# Mutating a minibinder against the RNase adapter RapZ

The target is RapZ from Eubacteriales, possibly a single domain of it: MELVILTGMSGAGKSIAVDFLEDLGYFCIDNLPPQLLSNLVRTFTAGQGGEGFGVRKAAFVIDVRSAEFFNGTIQALHELDDEHIPYRIIFLDCQDQILISRYKQSRRNHPMGEKIGIVQALADERARLAPLRNMATQVIDTSGLTPRQLRDYLYRQLGDGSGLDERLSVLVESFGFKYGIPADCDEVMDVRFIPNPYYDEKLRPFCGLDQEIREVVLAHPETQTFLAKTLDLLTFVLPYHLREGKVRFTVGVGCTGGRHRSVALAEEVAARLKTAGYRVLVEHRDIDKDPRYKLSRQA

The starting minibinder has 76 residues: MKSRGKEFTKEEEEEIRRLGRIELRKPKKLVKKVKDKELKENLEVILDWFEKYGDDYADAPSIMALIRKGVEGLLR

Predicted starting complex, target first:
């Protein structure tokens, strides 16, 4: 049972977020009377195994309301806490100047704006929503987000296990330093510290796609330590780049010639990122640039 | 009456009220057959609230339809 409280500033994107939560299978309920919240949640979690009513995901959408409504809502959430029912609060925030611009363009009135100017209406709304904002599991600043980017962000945050955004591609690109660093890399990894297999005559005819090279390169303890640290770094930063709206992230892996170590490690980094759930493409920019090796490469 | 930022016409409000009244009748009868005392009590609180105040709540028909379907499935 997944419970979301969706709230935020009027004009910050709540309607877009609701539409997307419905697409993810959330049963969305707008401004439920607070005295019913605990009863409805108990109903959704009741029955045999907590699935008796077929609601696995519910979202309670909260707009600006009276102080009594907000106090009642906060009390209802405390009742859920006392019953150890997990929930999260997502607060959509946006800079006032952007909200003012959106109201001017949309012809919608702020819920309070009819009686006071829009600047004071926004200030009053912030004051009323402050307790929920302070309780929020996540505060999302929508100031720089398009509707598509907000949906992509929510997909990554709320998608279970399959939560990769299909718009993001991670490119793992092997290269040779003697041919220059690719201009499109967001991260560059220098793997020249790994013993060079070129100096083993038995290995010279092969490239990093061949098992013979992969086994030798991956067997070094320093290679395994590098892979662990690199994956830890990449899996840490990639979610942040996704939240910024990046659609491509390029990891360059370089050795001297771009044929042995960098190719083997690029394949392994890509494989481990795929196992971690990322959409990954692999390119070996320089694997065939040395004429001596073109005829030895296997498909 | 408002839902998700949408204001309804008077005709739309009457249709929502009509659907809510229709969707209230069957679950009130079915809940009496629910054996789980805690579930029955929770449902009665919800349905009593909608009987008294549901005409002015836009999501009432959808919530009551969900309750009806859930109780029908439970009683099969």

The site combines a strand of the target (Phe27 to Asp30), a helix carrying Leu36, Asn39, Leu40, Arg42, Thr43 and Phe44, and loops bearing Pro33 and Phe53. The binder meets it with helices 2 and 3, the loop between them and its N-terminal loop. From here on, target residues are marked as such, and all others belong to the binder.

All structures and effects here are computational predictions assessed at the interface, not measurements. Each step mutates the parent sequence, meaning the best design so far.

## 1. L43M and I46A

Should we worry that L43M and I46A might wreck binding?

Yes, binding is predicted to worsen, and the parent sequence stays. On helix 2, Met43 keeps leucine's contacts with target Thr43 and Phe53. Ile46, however, rests against target Asn39 and Leu40, whereas alanine only grazes target Leu36 and Leu40. Val71 also leaves target Phe53. An underfilled position 46 is a plausible cause, though neither mutation is tested alone.

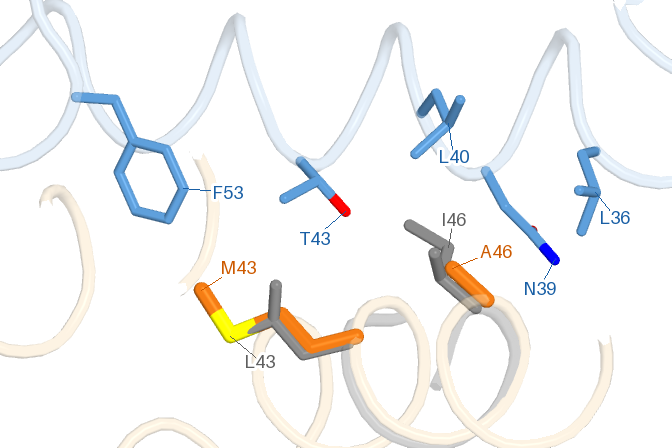
I46A and L43M, with old side chains in gray, new ones in orange, and target Leu36, Asn39, Leu40, Thr43 and Phe53 in blue. These views use one predicted model apiece and draw its polar contacts as dashes; the description keeps to bonds found in a majority of the models.

## 2. E13Q and N42D

Do E13Q and N42D affect how the binder binds?

They seem to: predicted binding improves, and this variant becomes the parent sequence. Position 13, on helix 1, has no lasting target contact either way. On helix 2, Asp42 keeps asparagine's hydrogen bond to target Asn39, now also packs against that residue, and adds a salt bridge to target Arg42. Trp49 gains contact with target Gln35. Adding a complementary charge with little change in shape probably helps.

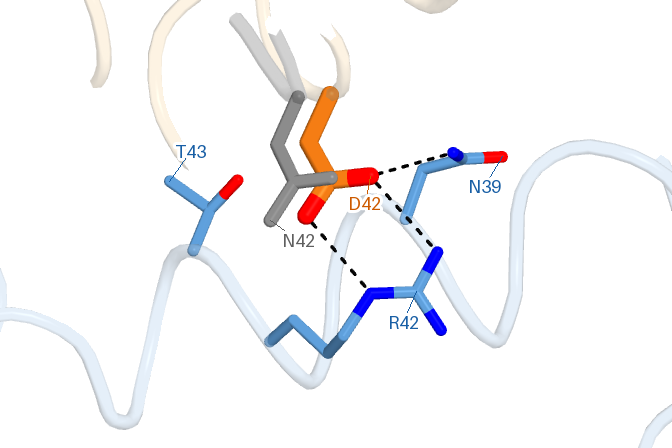
N42D beside target Asn39, Arg42 and Thr43.

## 3. K2I, I46V, L66F and I67L

Do K2I, I46V, L66F and I67L weaken or strengthen the association?

They weaken it in the prediction and are dropped. Position 2 remains peripheral. On helix 3, Phe66, Leu67 and the unchanged Leu74 all gain packing against target Phe53, but the shortened Val46 loses target Leu40, as does Ile63. The extra contact apparently fails to compensate, although four simultaneous mutations obscure the cause.

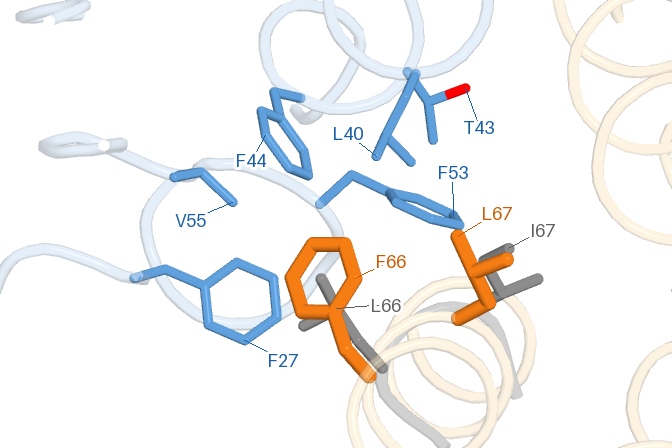
L66F and I67L among target Phe27, Phe44, Phe53 and Val55.

## 4. V45L and D59I

Is the variant with V45L and D59I a stronger or weaker binder than the parent sequence?

It is predicted to be far weaker and is discarded. Val45 sits against target Asn39, which leucine merely brushes. Asp59, on helix 3, hydrogen-bonds to the backbone of target Asp30, something an isoleucine side chain cannot do. Tyr57 loses its own bond to that backbone and its contact with target Leu32, suggesting that this polar attachment comes apart as a unit.

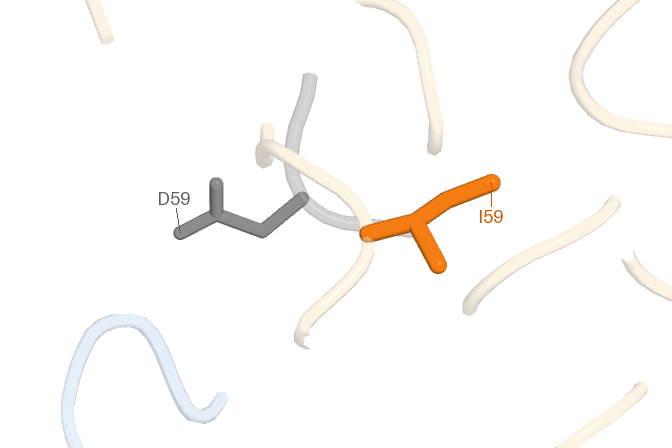
D59I, with the old binder laid onto the new pose and no target residue near enough to draw.

## 5. R4K and I67V

Does the variant with R4K and I67V lose affinity?

No, predicted affinity is about the same, and the parent sequence is retained. In the N-terminal loop, Lys4 reproduces arginine's salt bridge to target Glu22 and its hydrogen bonds to target Cys28 and Asp30. Either positive side chain seems to serve. Position 67 only skims target Phe53, before and after.

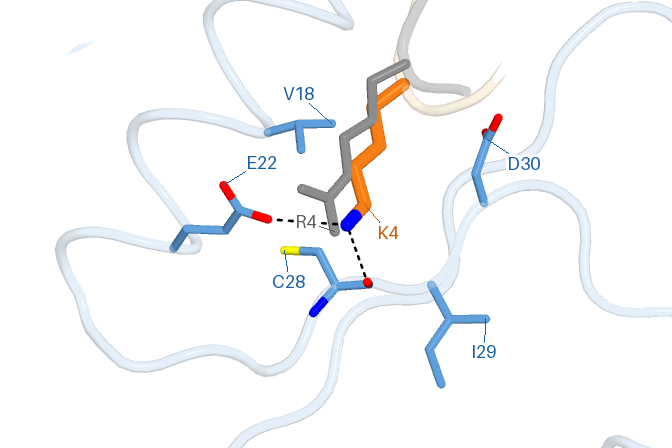
R4K with target Val18, Glu22, Cys28, Ile29 and Asp30.

## 6. I63W and G70V

Are I63W and G70V expected to enhance or reduce affinity?

They are expected to reduce it greatly, and neither is kept. Ile63 lies against target Ile29 and Leu40, while tryptophan meets target Ile29 and Leu32. Val70 presses on target Phe44 and Phe53, where glycine hardly made contact. The binder shifts, and both Arg4 and Tyr57 lose hydrogen bonds to target Asp30. Added bulk on helix 3 probably pushes the binder out of register.

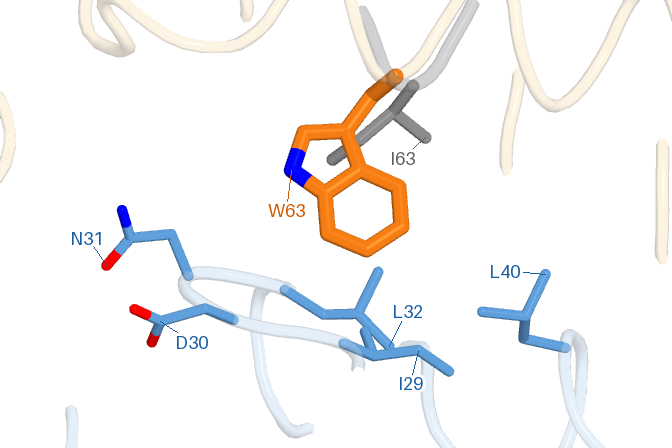
I63W near target Ile29, Asp30, Asn31, Leu32 and Leu40, with the old binder laid onto the new pose.

## 7. D42N and Y57N

Is there reason to fear that D42N and Y57N spoil binding?

Yes, modelled binding worsens, so the parent sequence stands. Returning to Asn42 removes the salt bridge to target Arg42. In the loop, Asn57 bonds to the backbone of target Asn31, but gives up tyrosine's bond to target Asp30 and its packing across target Asn31, Leu32 and Pro33. Both losses may contribute.

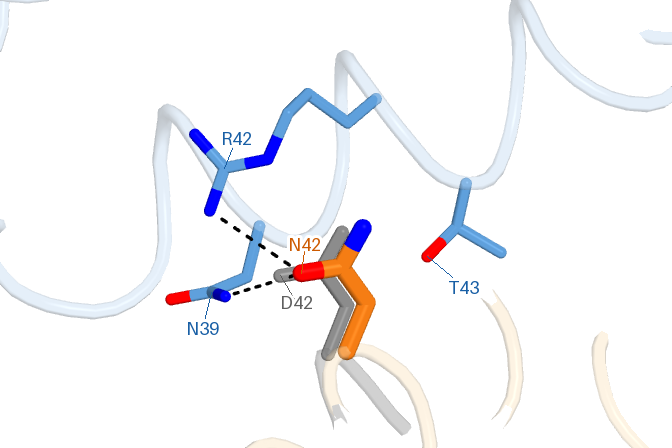
D42N beside target Asn39, Arg42 and Thr43.

## 8. D59V and L66V

Do D59V and L66V make a difference to binding?

They appear to: computed binding weakens, and the pair is set aside. Val59 touches target Ile29 but forfeits the hydrogen bond to target Asp30, and Tyr57 again lets go of target Asp30 and Leu32. Val66 keeps target Phe27 and Phe44 while losing target Val55. The resemblance to step 4 points toward position 59, without proving it.

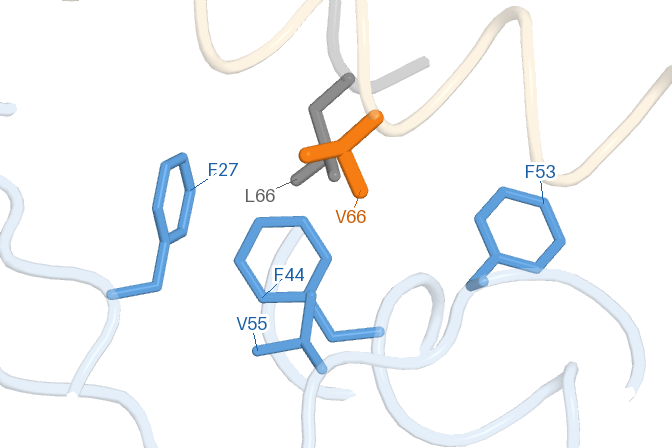
L66V among target Phe27, Phe44, Phe53 and Val55.

## 9. L43F and V45L

Do L43F and V45L loosen or tighten the association?

They are predicted to loosen it, leaving the parent sequence unchanged. Phe43 retains target Thr43 but loses target Phe53, Leu45 again makes only glancing contact with target Leu36 and Asn39, and Trp49 parts from target Gln35. Larger side chains seem to fit this stretch of helix 2 less well.

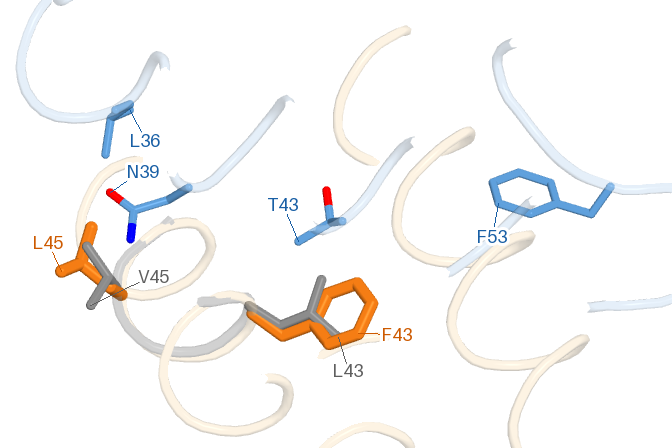
L43F and V45L with target Leu36, Asn39, Thr43 and Phe53.

## 10. K2E and S3N

Do K2E and S3N give a stronger or weaker binder than the parent sequence?

A weaker one, by prediction, so they are not carried forward. Lys2 and Ser3 lightly touch target Asp30, and their replacements make no steady contact. Arg4 loses its backbone hydrogen bond to target Asp30, and Tyr57 loses contact with target Asn31. A new negative charge near the target's aspartate may displace the N-terminal loop.

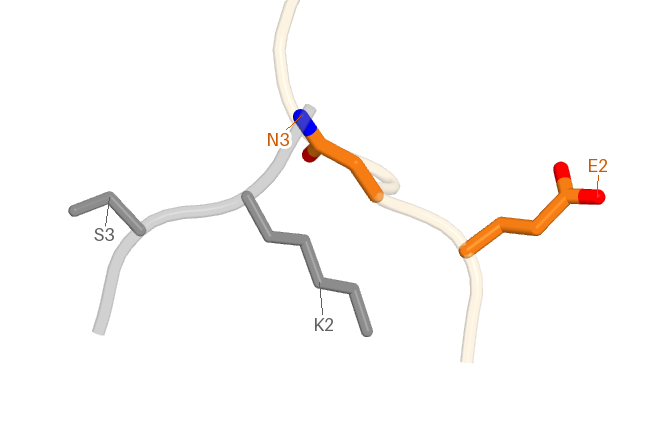
K2E and S3N, with the old binder laid onto the new pose and no target residue near enough to draw.

## 11. D42Y and D59I

Do D42Y and D59I cost the binder affinity?

Yes, a large loss is predicted, and the parent sequence stays. The variant cannot be placed reliably on the target, so its contacts offer no explanation. Chemically, tyrosine cannot replace the salt bridge to target Arg42, nor isoleucine the hydrogen bond to target Asp30. Removing both aspartates may leave too little to orient the binder.

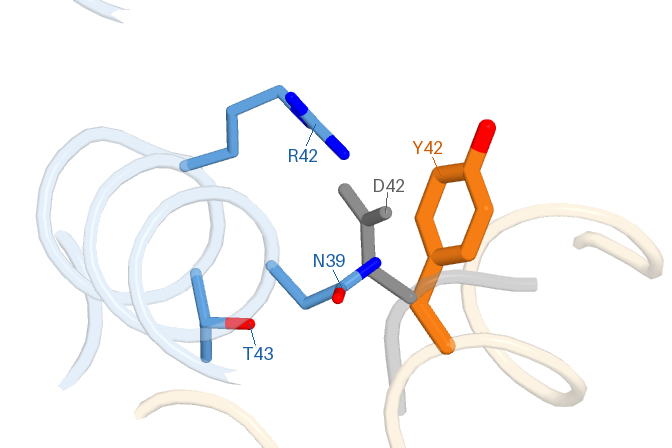
D42Y near target Asn39, Arg42 and Thr43, with the variant laid onto the earlier design's pose.

## 12. W49Y and I67L

Should W49Y and I67L be expected to raise or lower affinity?

They are expected to do neither and are not adopted. On helix 2, Tyr49 covers target Pro33, Gln35 and Leu36 as tryptophan does, adding a hydrogen bond to target Gln35. Leu67 settles against target Phe53, while Leu43 loses target Thr43. Either aromatic ring seems adequate at position 49, and an extra hydrogen bond need not bring a net gain.

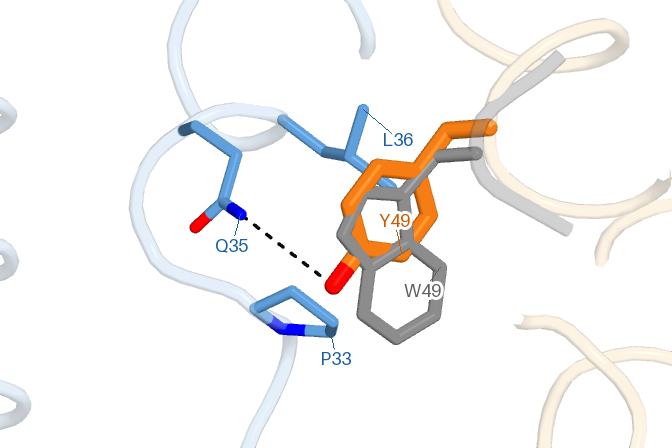
W49Y with target Pro33, Gln35 and Leu36.

## 13. S3R, L19I, E38R and K69R

Should we worry that S3R, L19I, E38R and K69R might harm binding?

No, they are predicted to enhance it, and all four enter the parent sequence. Where serine only grazed target Asp30, Arg3 lies against it and hydrogen-bonds to the backbone of target Cys28. Position 38 on helix 2, previously out of contact, gains a salt bridge to target Glu83 but approaches the like-charged target Arg42.

Ile19 on helix 1 stays clear of the target, and Arg69 just reaches target Gly52. Leu43 loses target Thr43, and Ile63 loses target Leu40. The new polar contacts may outweigh these losses, but no single mutation can be credited.

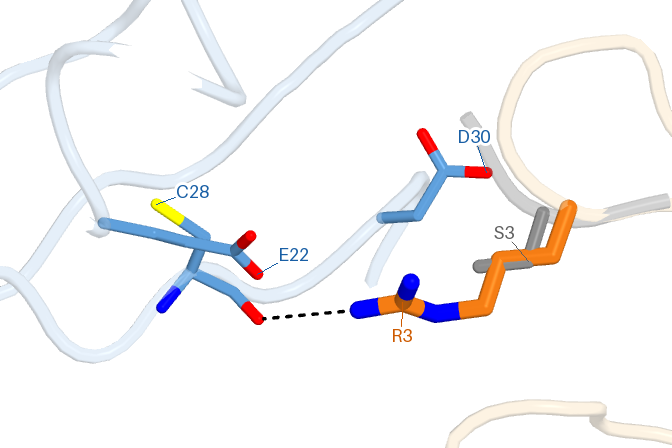
S3R with target Glu22, Cys28 and Asp30.

## 14. R38Y and L66V

Do R38Y and L66V weaken or strengthen the association?

They strengthen it in the prediction, and both are kept. Tyr38 has no steady target contact, so the salt bridge to target Glu83 disappears along with the possible repulsion from target Arg42. Val66 again keeps target Phe27 and Phe44 and loses target Val55, while Ile67 and Val71 now pack against target Phe53.

Charge relief, a better-seated helix 3, or both could be responsible. L66V also appears in step 8 with the opposite outcome, which adds to the suspicion that D59V is the liability there.

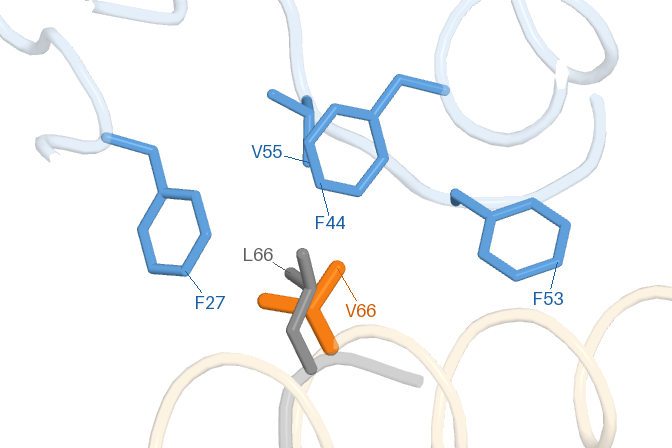
L66V among target Phe27, Phe44, Phe53 and Val55.

## What this target wants from a binder

The best design comes from step 14 and carries S3R, E13Q, L19I, E38Y, N42D, L66V and K69R relative to the start. It is predicted to bind far better than the starting minibinder, with a confidently modelled interface.

Its sequence is: MKRRGKEFTKEEQEEIRRIGRIELRKPKKLVKKVKDKYLKEDLEVILDWFEKYGDDYADAPSIMAVIRRGVEGLLR

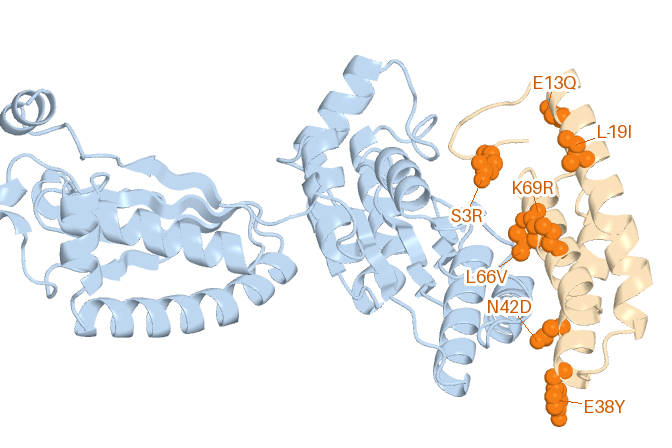
The whole final complex, with the target in pale blue, the binder in pale orange and side chains that differ from the start as orange spheres.

Because every step combines mutations, preferences at single positions are inferences. Along the target's strand, the predictions favor hydrogen bonding: Tyr57 and Asp59 to the backbone of target Asp30, and Arg3 to that of target Cys28. Arginine or lysine at position 4 pairs with target Glu22.

Against the target's helix, they favor Asp42 facing target Asn39 and Arg42, surrounded by aliphatic Leu39, Val45 and Ile46. Tryptophan or tyrosine at position 49 joins Phe50 in covering target Leu36.

Over the hydrophobic patch of target Phe27, Ile29, Phe44 and Phe53, they favor moderately sized aliphatic side chains: Leu43, Ile63, Val66, Ile67, Val71 and Leu74.

The predictions disfavor variants that make position 59 hydrophobic, remove the charge at 42 or the ring at 57, shrink 46, or add negative charge near the N-terminus. They also argue against extra bulk at positions 43, 45, 63, 66 and 70, particularly when it comes with the loss of hydrogen bonds to target Asp30.